Student: What is the target, and where does the binder sit?

Tutor: It is a bacterial EthD domain-containing protein. The binder, a nanobody, sits on a largely hydrophobic patch of helix and neighbouring strands, with polar residues alongside.

Student: The target sequence is: MFPILKYQNLRETVFNITSIYQKKENYHFDFSYYLEVHMPKSISLLSKGKGYRGVSVERGIDLPDGQLDSSFVAVCNYYFDTPEDFLNAFLPHAGELQEDIKNYTNIVPINQVSSVEIFVSPGNK

The starting nanobody is: QLQLVESGGGLVQAGGSMRLSCAASRNIEYYSVGWHRQAPGKQRELVAKIDVFGATYADSVKGRFTISRDNTKNTVYLQMNSLKVEDTAVYYCAAREFGREKIYWGQGTQVTVSS

Predicted structure:
Amino acid sequence: MFPILKYQNLRETVFNITSIYQKKENYHFDFSYYLEVHMPKSISLLSKGKGYRGVSVERGIDLPDGQLDSSFVAVCNYYFDTPEDFLNAFLPHAGELQEDIKNYTNIVPINQVSSVEIFVSPGNK
Amino acid sequence: QLQLVESGGGLVQAGGSMRLSCAASRNIEYYSVGWHRQAPGKQRELVAKIDVFGATYADSVKGRFTISRDNTKNTVYLQMNSLKVEDTAVYYCAAREFGREKIYWGQGTQVTVSS
């Protein structure tokens, strides 16, 4: 019954706007700047937008001796009620946020929009 | 409905330059707009696209092609420099509204690079 209760709480579609930083030859990625400067600024700007639902930022983890190497250095997921709500929140700040990428990485992120079909939050009920 | 009209194609010598234009029938600020090409006997491939996140290029054209957008004219441009014979193809403009699946295509414009 646990999965059924989760589905009963999902009445509206939520969208994930994902920025993916893939590993590439000779890449660098400054996580201190990303997590302490770039993302706090991004969140402060976008979280004021209509339809903002949340954000997650993920760091790729490599296991010792190459047993399991990550394909992605970092991933940012923004959750919004609609893709248009994301654009309205993002576009006024797009130039500032995009110019800031150079301060933490030489990776050009891949961006994707996804419909969130199933979401089970980490942690307690 | 979104309509796309390409222009600027034609014949050019290798090493030369050419600029393609894609005029849209309405505002394209919320669209991903790109150029695809199809050479004889090959599959259609993405060459470049521009959206709210910036420009993306195929490896085969990086450093030679530049995509740009003028939202006041609803037009996307592809500046093609240092053209090679292998760039010969029909070039198609395509657009997709952010978060939607429908793709709108132009009619295509022939680019022929002679040696």

Tutor: Numbering runs sequentially along each chain, not by an antibody scheme. All structures and binding effects here are computed predictions, not laboratory measurements.

In the binder's CDR1, Glu29 touches target Leu91, while Tyr30 lies against target Leu87 and Leu91. In CDR2, Val52 meets the same leucines and Phe53 meets target Phe86, Phe90 and Asn111; both make backbone hydrogen bonds to target Gln98. In CDR3, Phe98 covers target Ile17, Pro83, Phe86, Leu87 and Val113. Binder Arg100 forms a salt bridge with target Glu84, which also has the binder's like-charged Glu97 nearby.

Student: Would Y30R disrupt binding?

Tutor: No, it enhances predicted binding and becomes the running best. Like tyrosine, arginine rests on target Leu87 and Leu91 and hydrogen-bonds to Asn88. Elsewhere, binder Phe98 loses target Ile17, and binder Glu97 no longer sits near target Glu84. A better charge balance may explain the gain.

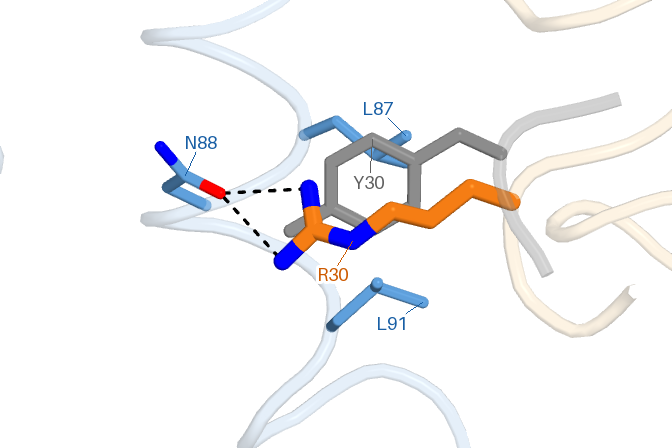
Y30R beside target Leu87, Asn88 and Leu91, with the old side chain gray, the new one orange and target residues blue. Throughout, dashed lines are the polar contacts of just the one model drawn; a bond that most other predictions lack is treated as absent in the text.

Student: Does binding rise after V52L?

Tutor: No, it is predicted to fall sharply, so valine stays. Valine fits against target Leu87 and Leu91, whereas the leucine variant has no reliable placement. Space there may be too tight for a longer side chain.

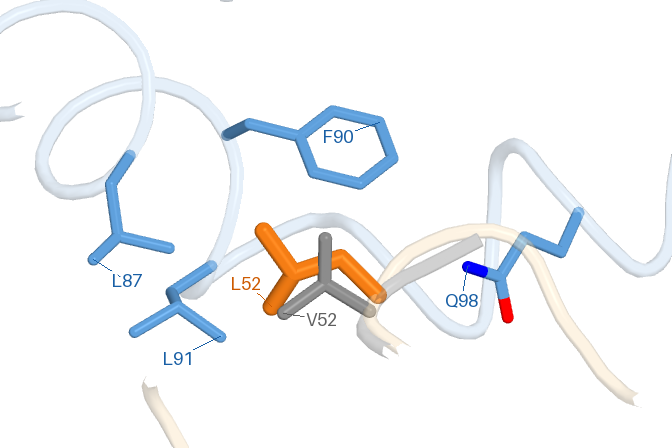
V52L with target Leu87, Phe90, Leu91 and Gln98.

Student: Is S32A likely to make the binder stickier?

Tutor: No, predicted binding is about unchanged, and the running best stands. Neither serine nor alanine at this CDR1 position touches the target consistently.

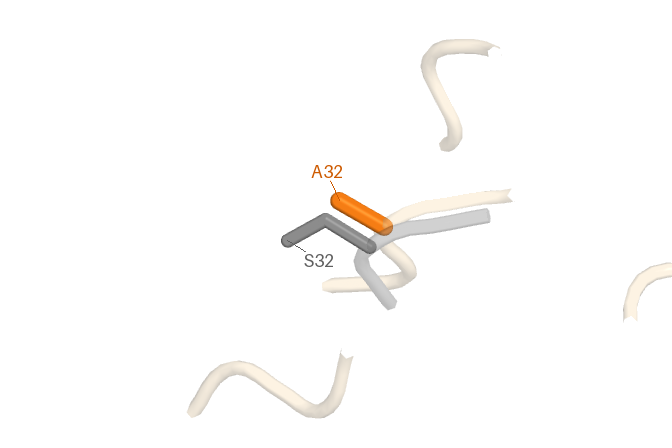
S32A, with no target residue near enough to draw.

Student: Is the R30N/V52M/R100Y variant a weaker or stronger partner?

Tutor: Far weaker, the prediction suggests, and it is dropped. No dependable arrangement emerges. It alters two residues on the target leucines and removes the charge paired with target Glu84, so the blame cannot be assigned.

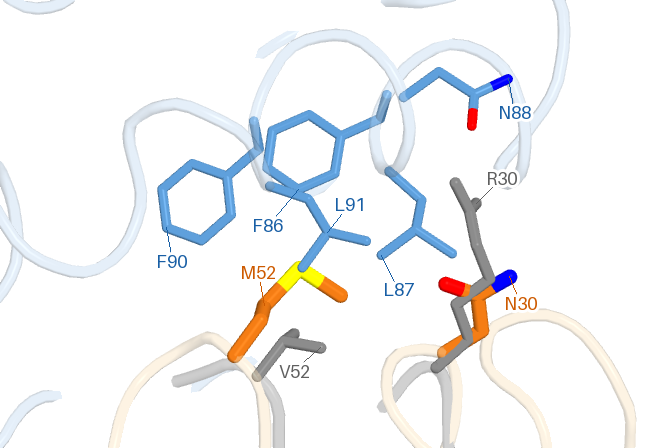
V52M and R30N near target Leu87, Asn88 and Leu91.

Student: Would E29I/R30K/F98L disrupt binding?

Tutor: Yes, modelled binding is badly disrupted, and nothing is kept. Binder Glu29 only grazes target Leu91 beforehand, but binder Arg30 and Phe98 are well engaged. Losing the guanidinium group or the aromatic ring could matter, though the variant's placement is too uncertain to tell.

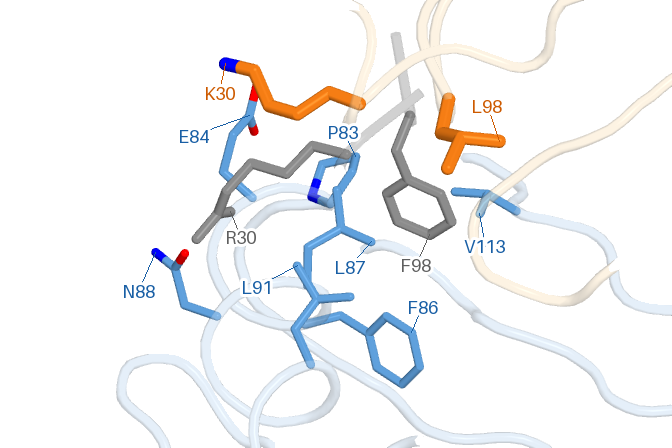
F98L and R30K near target Pro83, Phe86, Leu87 and Asn88.

Student: Tell me whether binding rises after S32A/E97Y/G99A.

Tutor: Yes, predicted binding rises, and all three join the running best. Binder Glu97 has no steady contact, whereas Tyr97 leans on target Glu84 and hydrogen-bonds to it. Binder Gly99 merely brushes target Pro83, whereas Ala99, with its added methyl, meets Pro83 and Val113. Binder Ala32 stays uninvolved.

Target Glu84 also switches its salt bridge from binder Arg100 to Arg30, and binder Phe53 reaches target Ile17. The CDR3 substitutions plausibly help, but neither is tested alone.

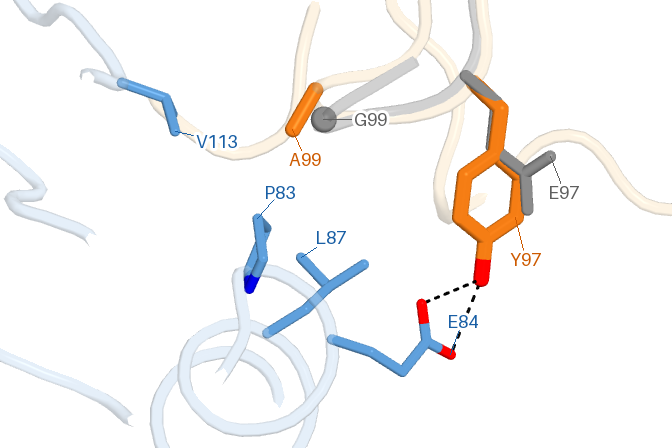
G99A and E97Y with target Pro83, Glu84, Leu87 and Val113.

Student: Is G54S/Y97W/F98L likely to make the binder stickier?

Tutor: No, it is expected to be much less sticky and is discarded. The variant finds no convincing position. Tryptophan lacks the hydroxyl that tyrosine can offer target Glu84, leucine removes a ring from the hydrophobic patch, and serine adds bulk beside target Gln98. Any of these might contribute.

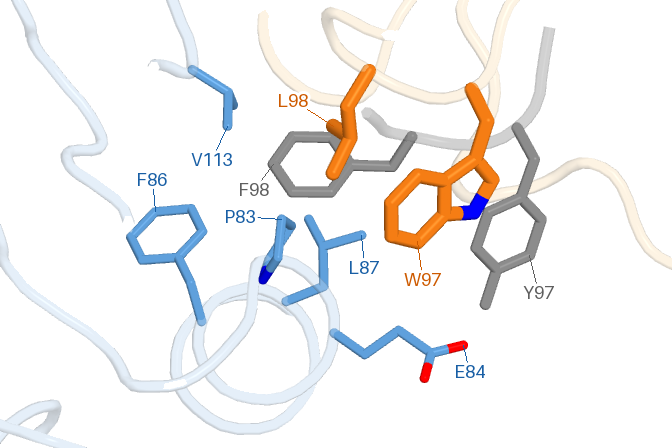
F98L and Y97W near target Pro83, Glu84, Phe86 and Val113.

Student: Is the G54R variant a weaker or stronger partner?

Tutor: Stronger, by prediction, and it becomes the running best. Glycine at this CDR2 position hardly reaches target Gln98. Arginine hydrogen-bonds to target Gln98, Asn111 and the backbone of Pro109, and lies against that proline. Binder Val52 and Phe53 lose their backbone bonds to Gln98, but arginine's reach and multiple donors apparently more than compensate.

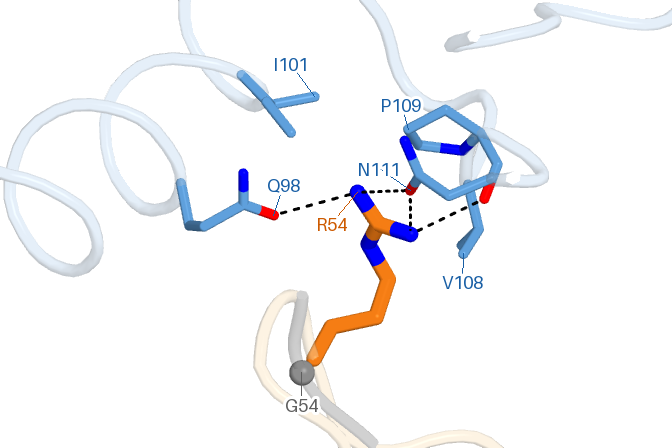
G54R with target Gln98, Pro109 and Asn111.

Student: Would F53V disrupt binding?

Tutor: Yes, predicted binding suffers greatly, so phenylalanine stays. Its ring nestles against target Phe86, Phe90 and Asn111, and with valine the binder cannot be placed reliably. A small branched side chain probably cannot fill that aromatic recess.

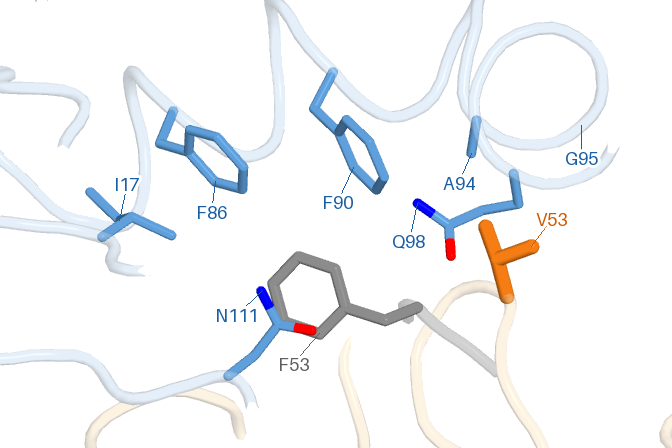
F53V laid onto the earlier design's pose, near target Phe86, Phe90 and Asn111.

Student: Does binding rise after V52T/F53Y/R54H?

Tutor: No, computed binding falls steeply, and the running best stands. There is no trustworthy structure to inspect. The substitutions bring hydroxyls to the target's leucines and phenylalanines and shorten the side chain reaching target Gln98 and Asn111, all plausible costs that this trial cannot separate.

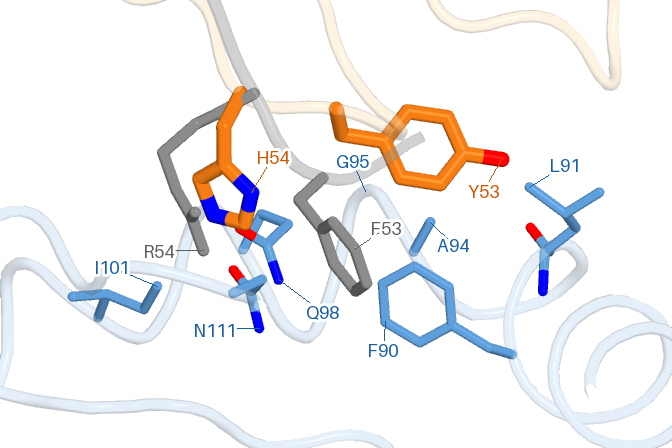
F53Y and R54H laid onto the earlier design's pose, near target Phe90, Gln98 and Asn111.

Student: Is R30E likely to make the binder stickier?

Tutor: No, it is predicted to be far less sticky, so arginine stays. Glutamate keeps contact with target Leu87 but loses Leu91, the Asn88 hydrogen bond and the Glu84 salt bridge. Binder Tyr97 also loses its hydrogen bond to Glu84. Repulsion between the acids is a likely cause.

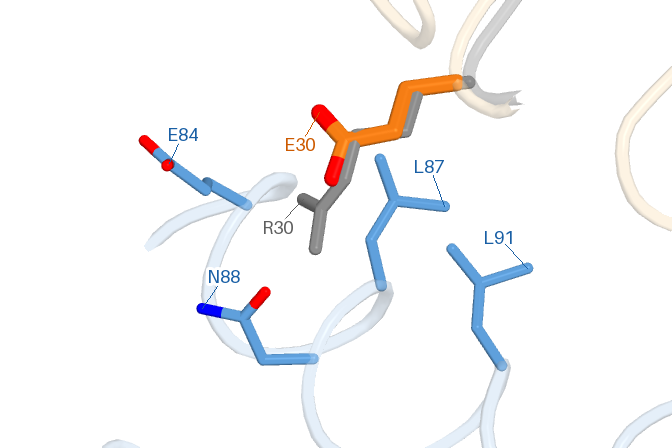
R30E with target Glu84, Leu87, Asn88 and Leu91.

Student: Is the R54N variant a weaker or stronger partner?

Tutor: Weaker, as modelled, and it is not kept. Asparagine retains the bond to the target's Pro109 backbone and touches Val108, but loses the bonds to Gln98 and Asn111. The backbone bonds from binder Val52 and Phe53 to Gln98 return, apparently without making up the difference.

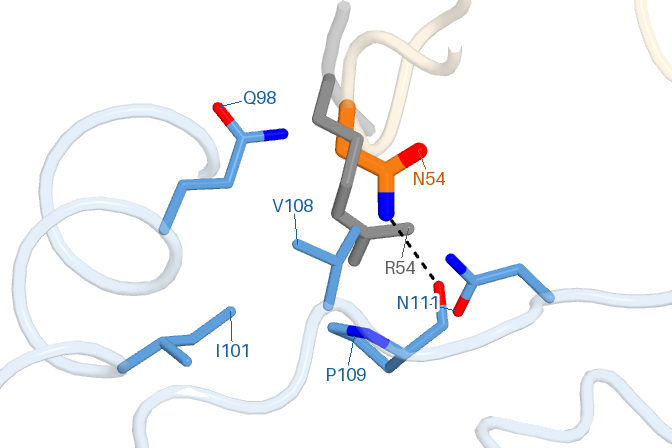
R54N with target Gln98, Val108, Pro109 and Asn111.

Student: Would R54Y disrupt binding?

Tutor: Yes, predicted binding weakens, so the running best holds. Tyrosine rests on target Val108 and Pro109 and bonds to Asn111 and the Pro109 backbone. The binder's backbone bonds to target Gln98 return again, but arginine's own bond to it is lost, which may be the cost.

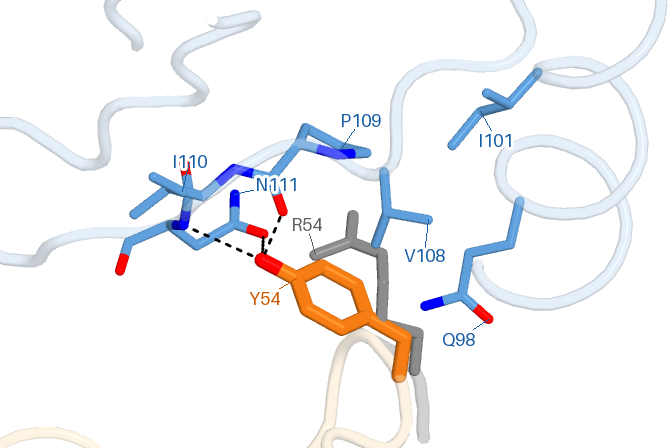
R54Y with target Gln98, Val108, Pro109 and Asn111.

Student: Tell me whether binding rises after E29L/V52F/F53S.

Tutor: No, it is expected to fall heavily, and the variant is set aside. No clear binding mode appears. Phenylalanine may crowd target Leu87 and Leu91 while serine leaves Phe86 and Phe90 uncovered, but the three substitutions' effects are entangled.

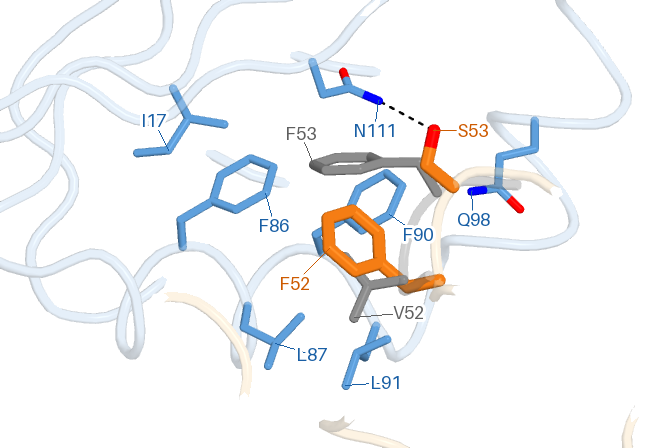
V52F and F53S near target Phe86, Leu87, Phe90 and Leu91.

Student: Is F98M likely to make the binder stickier?

Tutor: No, less sticky in the prediction, so phenylalanine stays. Methionine still meets target Phe86, Leu87 and Val113, trading Pro83 for Ile17. A rigid, flat ring may fit this surface better than a flexible chain.

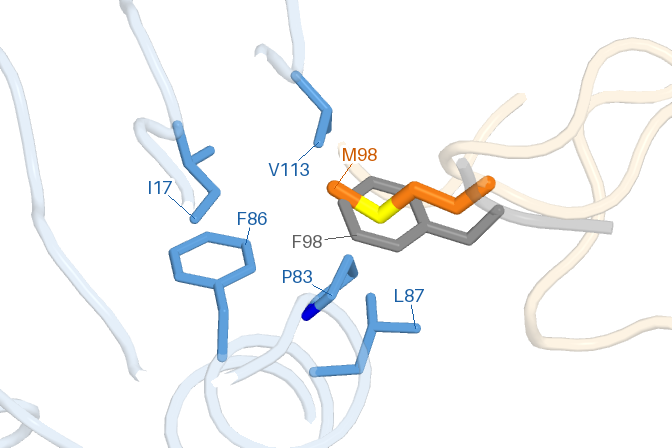
F98M with target Ile17, Pro83, Phe86, Leu87 and Val113.

Student: Is the E29W variant a weaker or stronger partner?

Tutor: Much weaker, as computed, and it is dropped. Both glutamate and tryptophan touch target Leu91, so the contacts do not explain the loss.

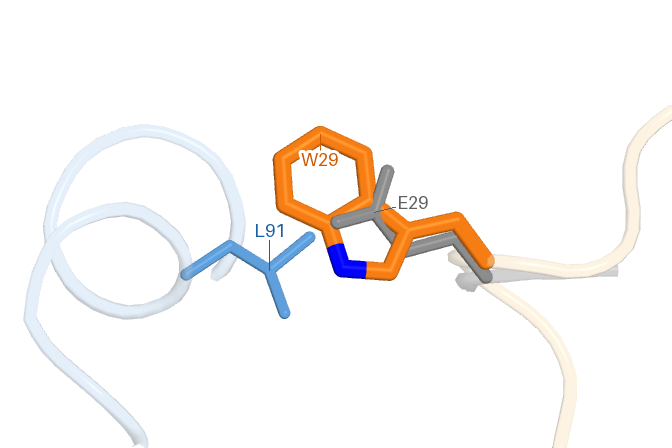
E29W beside target Leu91.

Student: Would R54K disrupt binding?

Tutor: Yes, modelled binding declines, and arginine stays. Lysine touches target Val108 and bonds to Asn111 and the Pro109 backbone, but not to Gln98, which regains its bonds to the binder's backbone. Positive charge alone seems insufficient; arginine's forked tip may be what links these partners.

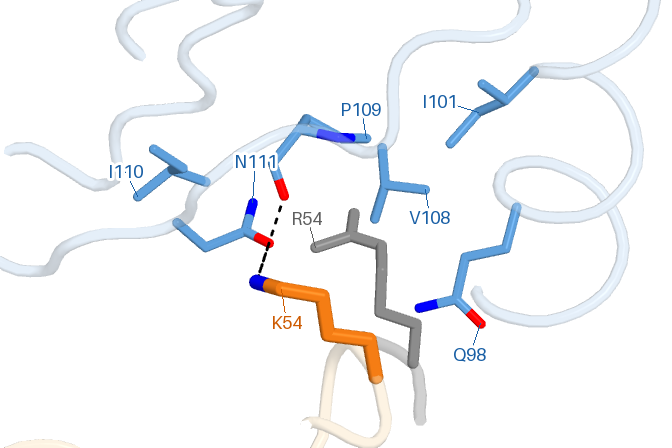
R54K with target Gln98, Val108, Pro109 and Asn111.

Student: Which design is best overall?

Tutor: The one carrying Y30R/S32A/G54R/E97Y/G99A. It is predicted to bind far better than the start, with a confidently modelled interface.

Its sequence is: QLQLVESGGGLVQAGGSMRLSCAASRNIERYAVGWHRQAPGKQRELVAKIDVFRATYADSVKGRFTISRDNTKNTVYLQMNSLKVEDTAVYYCAARYFAREKIYWGQGTQVTVSS

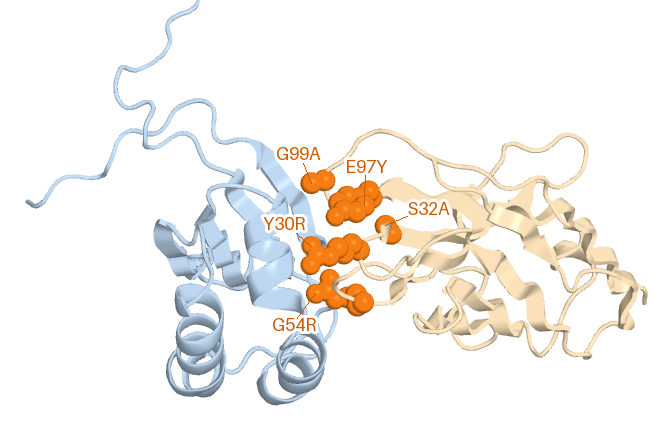
The whole final complex, with the target pale blue, the binder pale orange and side chains that differ from the start as orange spheres.

Student: So what does this target want from a binder?

Tutor: The predictions favor a closely fitted hydrophobic centre: a compact binder Val52 on target Leu87 and Leu91, an aromatic Phe53 against target Phe86 and Phe90, and an aromatic Phe98 over target Pro83, Phe86, Leu87 and Val113.

On either side they favor arginines, with binder Arg30 pairing with target Glu84 and Asn88, and binder Arg54 linking target Gln98, Asn111 and the Pro109 backbone. Binder Tyr97 on target Glu84 and Ala99 on target Pro83 and Val113 are favored as part of a combined change.

They argue against an acid at binder position 30, tryptophan at 29, extra bulk at 52, losing the ring at 53 or 98, and replacing Arg54, even with lysine.